The target is a putative toxin from Xanthomonas, shown here as a sequence that may be one domain of it: MASEIRVLDAIGEVKNTEKIVTSHGSTIPDFQNVRQVGEIKDTKRVSDTAQLKAQREHANNTGRDHVVVTGENTKVSKTVEQQSKVIRRDDLGPLK
The starting design is a 64-residue minibinder: MSRIERLEDRKVRLNNEGPAALGRLDRLFESGSPSTAEIFAMQAEIDEIDDEIDRVLDELEDEQ

Here is the predicted structure of the unmutated complex.
């Protein structure tokens, strides 16, 4: 959560509290604005989970980019790399 | 059961649990007006499932 707050502040977003409703169900993305819907992943790996699929569907249906913010060393699945905008930050793990 | 088999079984279960959790959040609003705490507790479950899927996939890759 500390890294989430720092990243949200750095990208000029506030924590999103509105759910999105999709064919995959509902979820609350970390941030959403008129151009983007996205998630901050401070993890070693990012895969194309049900939540990310829901966010991408919502982005496509509303003319938004689906954005996933990760660390520089995060292993990101090919599907996510190809179908989402991955933004890498040096302040997110893993460090090595 | 081998470690790879246990990890594969866990991956299957988590891949079922993820969609189910999104479904539960979807249905949470059908029964009334959920509190902010209830909403974010359910979202925390979704986030944890995602993180665990990612951990299992990383561990399976390491077994190769």
All structures and binding effects described here are computed predictions; none has been measured in a laboratory.

Trial 1 makes one change to the starting design, which serves as the first reference: S33R. With S33R, binding is predicted to come out about equal to the reference. Ser33 lies in the binder's loop between its two helices and has no steady contact with the target. Arg33, though longer and positively charged, finds none either, which probably explains the small effect. The change is not carried forward.

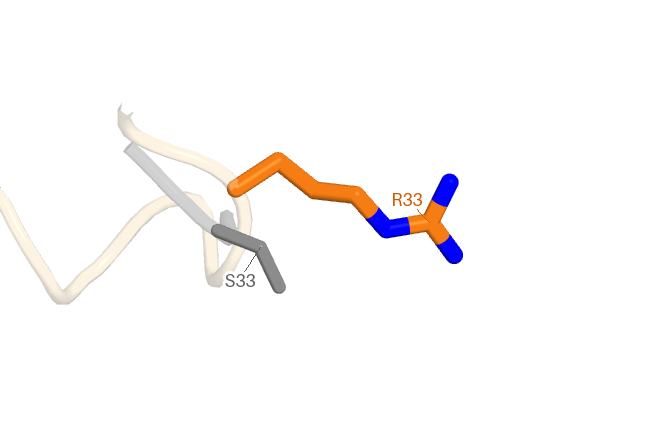
Close-up of S33R, with the old side chain in gray and the new one in orange; no target residue, which would be blue, is close enough to be drawn. Only one of the repeated predictions is pictured each time, with dashes for its possible hydrogen bonds; only those that persist from model to model count as bonds in the text.

Trial 2 makes the change Q43E. The Q43E variant is a clear drop: it is predicted to bind the target much worse. In the reference, Gln43 on the binder's second helix hydrogen-bonds to the target's Thr27 and Gln51 and to the backbone of Ile28, and also packs against Ile28. Glu43 loses all of these. It forms a salt bridge with the target's Lys15 but sits near the acidic Glu4 and Asp30, where its negative charge is probably unwelcome. Gln43 stays.

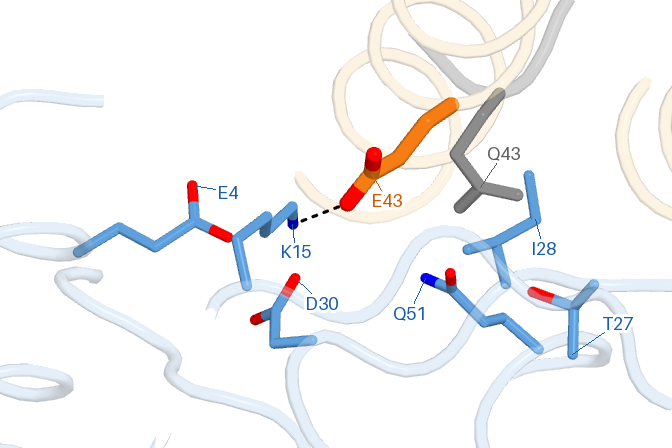
Close-up of Q43E, with the target's Glu4, Lys15, Thr27, Ile28, Asp30 and Gln51.

Trial 3 combines three changes: F29V on the binder's first helix, and T36E and I39F on its second. Per the model, binding moves upward relative to the reference. Val29 still packs on the target's Lys19, as Phe29 did. Glu36 forms a salt bridge with that same lysine, which Thr36 did not contact. Phe39 also packs on Lys19, whereas Ile39 had packed on the target's Ile28. The new charge pair is a plausible contributor, but the three changes arrive together and none can be credited alone. All three enter the new reference.

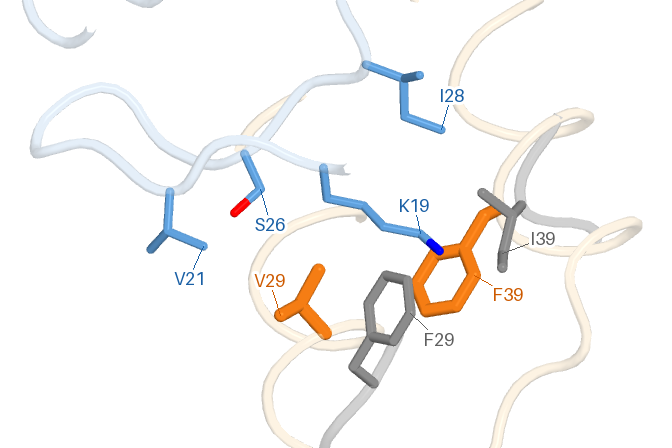
Close-up of F29V and I39F, with the target's Lys19, Val21, Ser26 and Ile28.

Trial 4 makes the change L57M. Modeling suggests that, upon L57M, the binder gains affinity for the target. Leu57, on the second helix, makes only marginal contact with the target's Arg45 and Ser47. Met57 packs more firmly on Arg45, perhaps because its longer, more flexible side chain reaches further along the arginine. Met57 joins the reference.

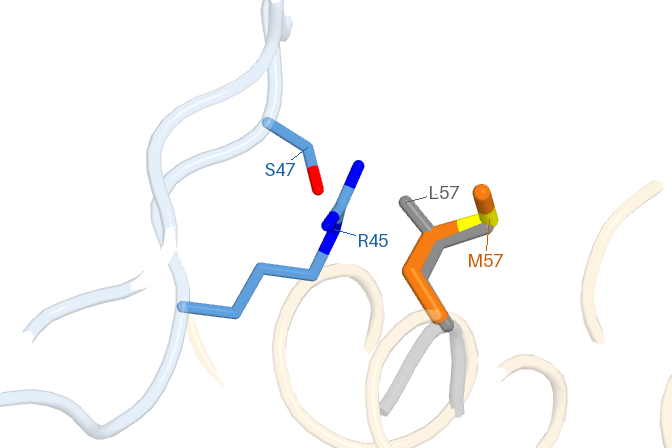
Close-up of L57M, with the target's Arg45 and Ser47.

Trial 5 makes the change L22M. Per the model, L22M probably impairs recognition of the target, and by a large margin. Leu22, on the first helix, packs on the target's His24, Gly25, Thr27, Ala50 and Gln51, while its backbone hydrogen-bonds with Ser26. Met22 keeps every one of these contacts and adds packing on Ser26. Elsewhere, the binder's Asp26 no longer packs on Gly25, nor Phe39 on Lys19. These small losses do not clearly account for so large an effect. Leu22 is retained.

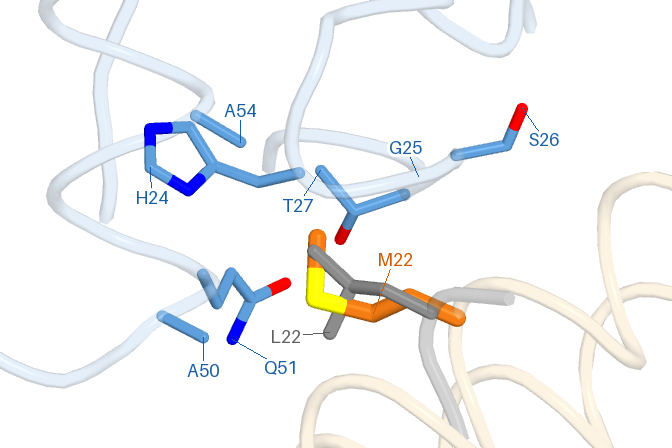
Close-up of L22M, with the target's His24, Gly25, Ser26, Thr27, Ala50, Gln51 and Ala54.

Trial 6 combines L25E on the first helix with D47K and M57F on the second. With these changes, binding is predicted to come out far weaker than for the reference. Leu25 had packed on the target's Ser26 and Thr27; Glu25 has no steady contact. Asp47 had hydrogen-bonded to Gln51, despite lying close to the like-charged Glu39; Lys47 touches nothing steadily. Phe57 spreads over Arg45, Ser47, Lys75, Val76 and Ser77, more than Met57 reached. The binder also sits differently on the target, so the harm cannot be assigned to any one change. None is kept.

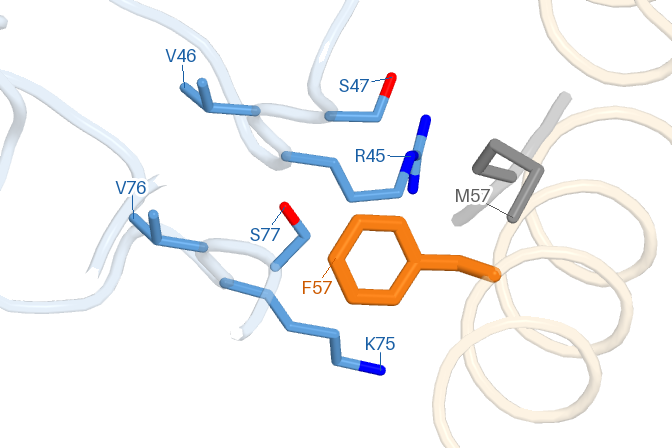
Close-up of M57F, with the target's Arg45, Val46, Ser47, Lys75, Val76 and Ser77.

Trial 7 makes the change I53A. The I53A variant is a drop, predicted to bind the target much worse. Ile53, on the second helix, packs on the target's Thr49, and the much smaller Ala53 scarcely reaches it. Two other contacts disappear as well: Leu22 with Gln51, and Met57 with Arg45. The loss of hydrophobic bulk probably weakens the packing here. Ile53 remains.

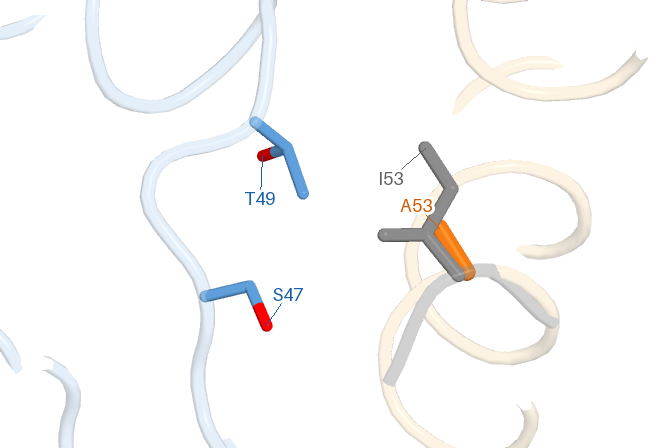
Close-up of I53A, with the target's Ser47 and Thr49.

Trial 8 combines L22Y on the first helix with D54L and D62Y on the second. Per the model, binding moves sharply downward relative to the reference. The three replaced residues all contact the target: Leu22 through its packing around His24 and Gln51, Asp54 through a salt bridge with Lys41 and hydrogen bonds to Ser47, and Asp62 through a salt bridge with Lys75. The variant's predicted placement is too uncertain for new contacts to be read. Two acids facing lysines are lost at once, a likely handicap, but the trial cannot separate the three effects. The reference is unchanged.

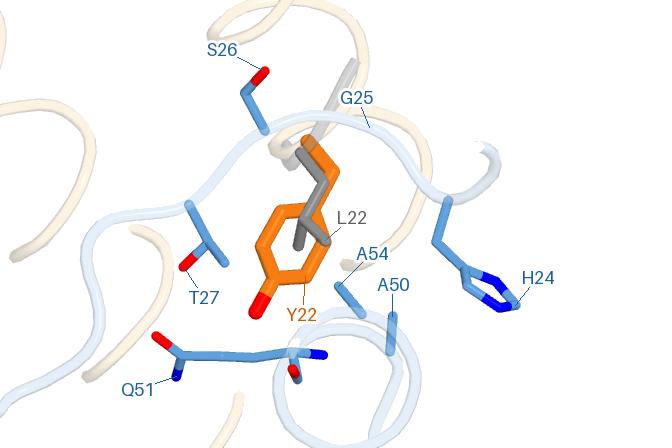
Close-up of L22Y, with the variant laid onto the earlier design's pose and the target's His24, Gly25, Ser26, Thr27, Ala50, Gln51 and Ala54.

Trial 9 combines L22T on the first helix with E36N and E61Y on the second. Modeling suggests that, upon these changes, the binder loses much of its affinity for the target. Leu22's packing is again disturbed, and two salt bridges are removed: Glu36 with the target's Lys19, and Glu61 with its Arg45. No trustworthy placement emerges for the variant, so its own contacts remain unknown. Lost charge pairing may contribute, though the shares of the three changes cannot be told apart. All three are dropped.

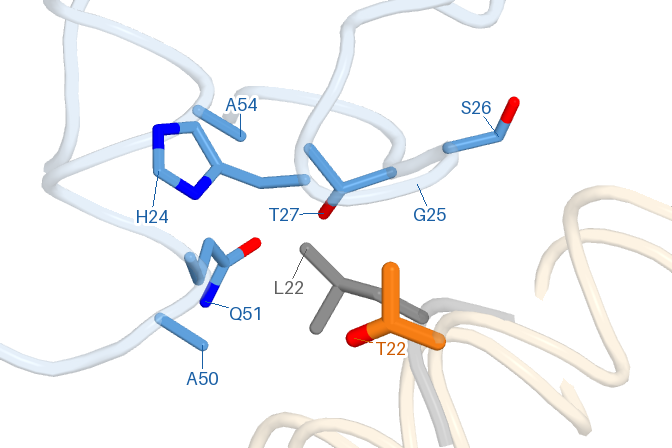
Close-up of L22T, with the variant laid onto the earlier design's pose and the target's His24, Gly25, Ser26, Thr27, Ala50, Gln51 and Ala54.

Trial 10 makes the change D54L, this time alone. Per the model, D54L probably impairs recognition of the target severely. Asp54 forms a salt bridge with the target's Lys41, hydrogen-bonds to both the side chain and the backbone of Ser47, and packs on Arg45. Leucine has neither the charge nor the polar atoms to replace the first two, which probably explains the result, although the variant's pose is itself unreliable. Asp54 stays.

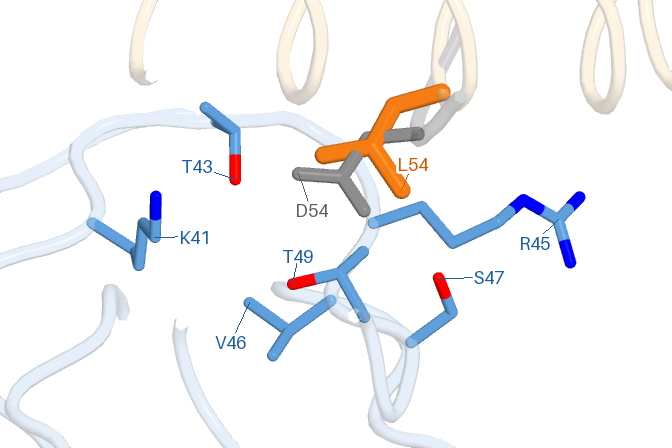
Close-up of D54L, with the target's Lys41, Thr43, Arg45, Val46, Ser47 and Thr49.

Trial 11 makes the change L22I. With L22I, binding is predicted to come out much weaker than for the reference. Isoleucine is as hydrophobic as leucine and has the same number of atoms, but it branches closer to the backbone. The site between the target's His24 and Gln51 may therefore be sensitive to side-chain shape. With no dependable pose for the variant, the contacts cannot confirm this. Leu22 is kept.

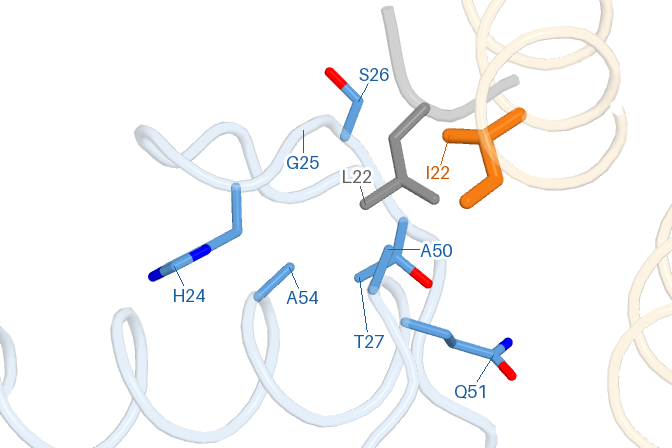
Close-up of L22I, with the target's His24, Gly25, Ser26, Thr27, Ala50, Gln51 and Ala54.

Trial 12 makes the change E36S. The E36S variant is a drop, predicted to bind the target worse. Glu36, near the start of the second helix, forms a salt bridge with the target's Lys19. Ser36 is short and uncharged, and has no steady contact. Loss of the charge pair is the likely reason. Glu36 remains in the reference.

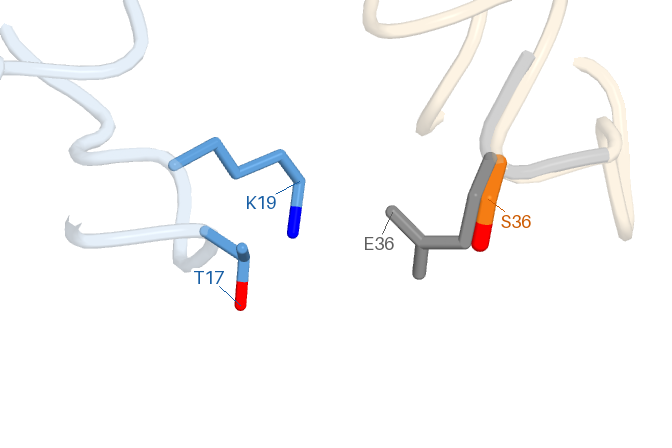
Close-up of E36S, with the target's Thr17 and Lys19.

Trial 13 makes the change D50E. Per the model, binding moves steeply downward relative to the reference. Asp50, on the second helix, hydrogen-bonds to the target's Thr49 and Gln51 and packs on Thr49. Glutamate carries the same charge on a longer side chain, so length, not charge, is the probable difficulty. The variant's position on the target is too uncertain to show what becomes of these contacts. Asp50 is retained.

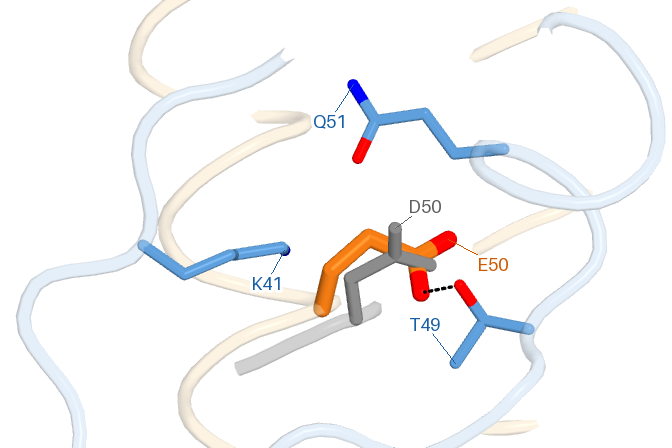
Close-up of D50E, with the target's Lys41, Thr49 and Gln51.

Trial 14 makes the change M42R. Modeling suggests that, upon M42R, the binder gains affinity for the target. Neither Met42, on the second helix, nor Arg42 has a steady contact with the target. Elsewhere, the binder's Leu25 now packs on Ile28 and its Ile46 on Thr27. These gains may help, but how a residue without contacts would bring them about is unclear. Arg42 enters the reference.

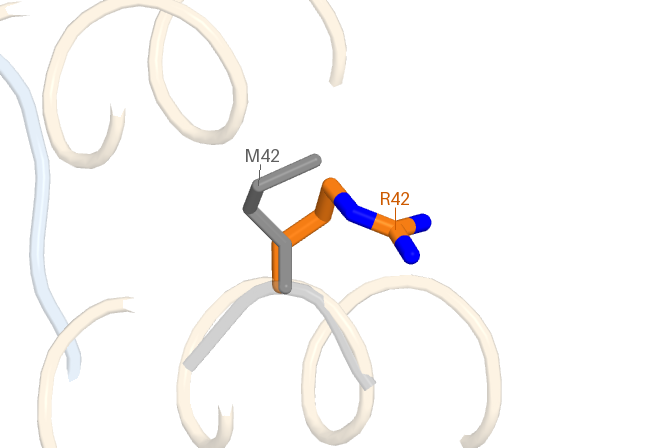
Close-up of M42R; no target residue is close enough to be drawn.

Trial 15 makes the change L22F. Per the model, L22F probably impairs recognition of the target, again strongly. Phenylalanine is hydrophobic like leucine, but larger, flat and aromatic, and may fit poorly among His24, Gly25, Thr27, Ala50 and Gln51 of the target. The variant has no reliable pose against which to check this. Leu22 stays.

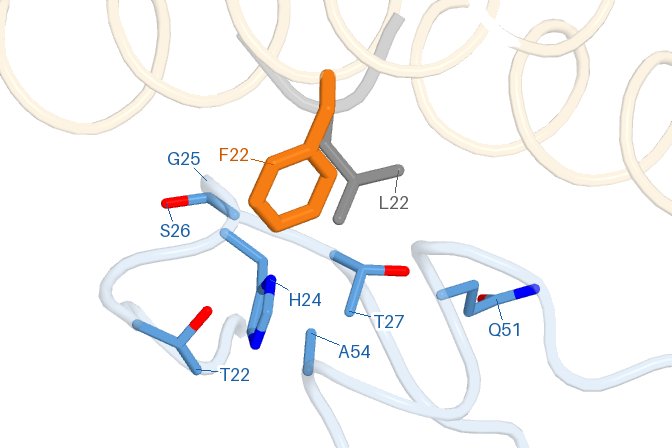
Close-up of L22F, with the variant laid onto the earlier design's pose and the target's Thr22, His24, Gly25, Ser26, Thr27, Gln51 and Ala54.

Trial 16 makes the change K11F. With K11F, binding is predicted to come out weaker than for the reference. Lys11, on the first helix, has no steady contact with the target, and neither does Phe11. The only recorded loss is Leu22's packing on Thr27, and the contacts do not show how a change at position 11 leads to it. Lys11 is kept.

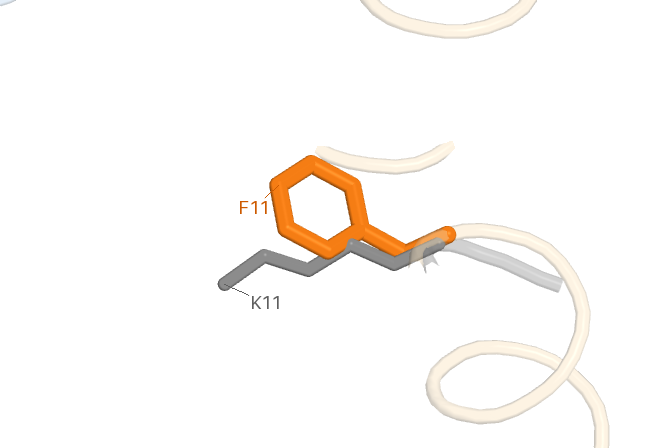
Close-up of K11F; no target residue is close enough to be drawn.

The best design overall is the one from trial 14, which carries F29V, T36E, I39F, L57M and M42R and is predicted to bind far better than the starting design: MSRIERLEDRKVRLNNEGPAALGRLDRLVESGSPSEAEFFARQAEIDEIDDEIDRVMDELEDEQ

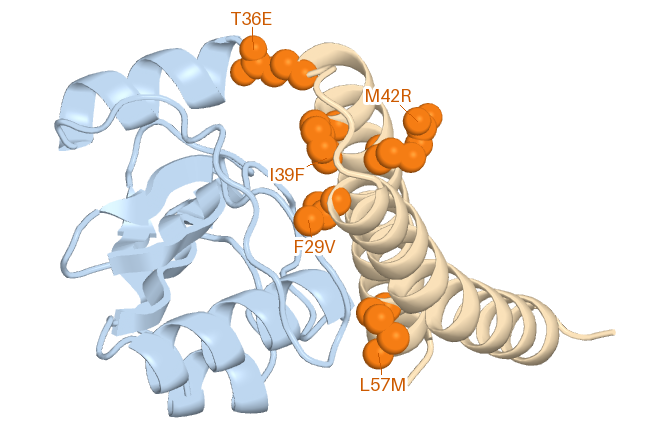
The whole final complex, with the target in pale blue, the binder in pale orange and the side chains that differ from the start as orange spheres.

Taken together, the predictions favor a binder that sets a few well-fitted hydrophobic side chains among many acidic ones. Position 22 wants leucine: methionine, isoleucine and phenylalanine each fare much worse alone, and tyrosine and threonine fail in combinations. Position 53 needs more bulk than alanine offers against the target's Thr49. At position 57, methionine over Arg45 improves on leucine; phenylalanine was tried only alongside other changes and remains unresolved.

The target's Lys19, Lys41, Arg45 and Lys75 favor acidic partners. Asp54 is the best supported, since leucine there is strongly unfavorable by itself; Glu36 is supported by the weaker serine variant. Asp51, Asp58, Glu61 and Asp62 make similar salt bridges in the final model, but none is tested alone. Acid is not welcome everywhere, however: position 43 favors the neutral, hydrogen-bonding glutamine over glutamate. Nor is charge sufficient, since position 50 favors aspartate over the longer glutamate.

What to avoid, then, is reshaping Leu22, trimming Ile53, or altering Gln43, Asp50 or Asp54 in the ways tried here. Positions without target contacts still deserve testing: of the changes there, S33R is neutral, M42R helpful and K11F harmful, and the contacts do not fully explain why.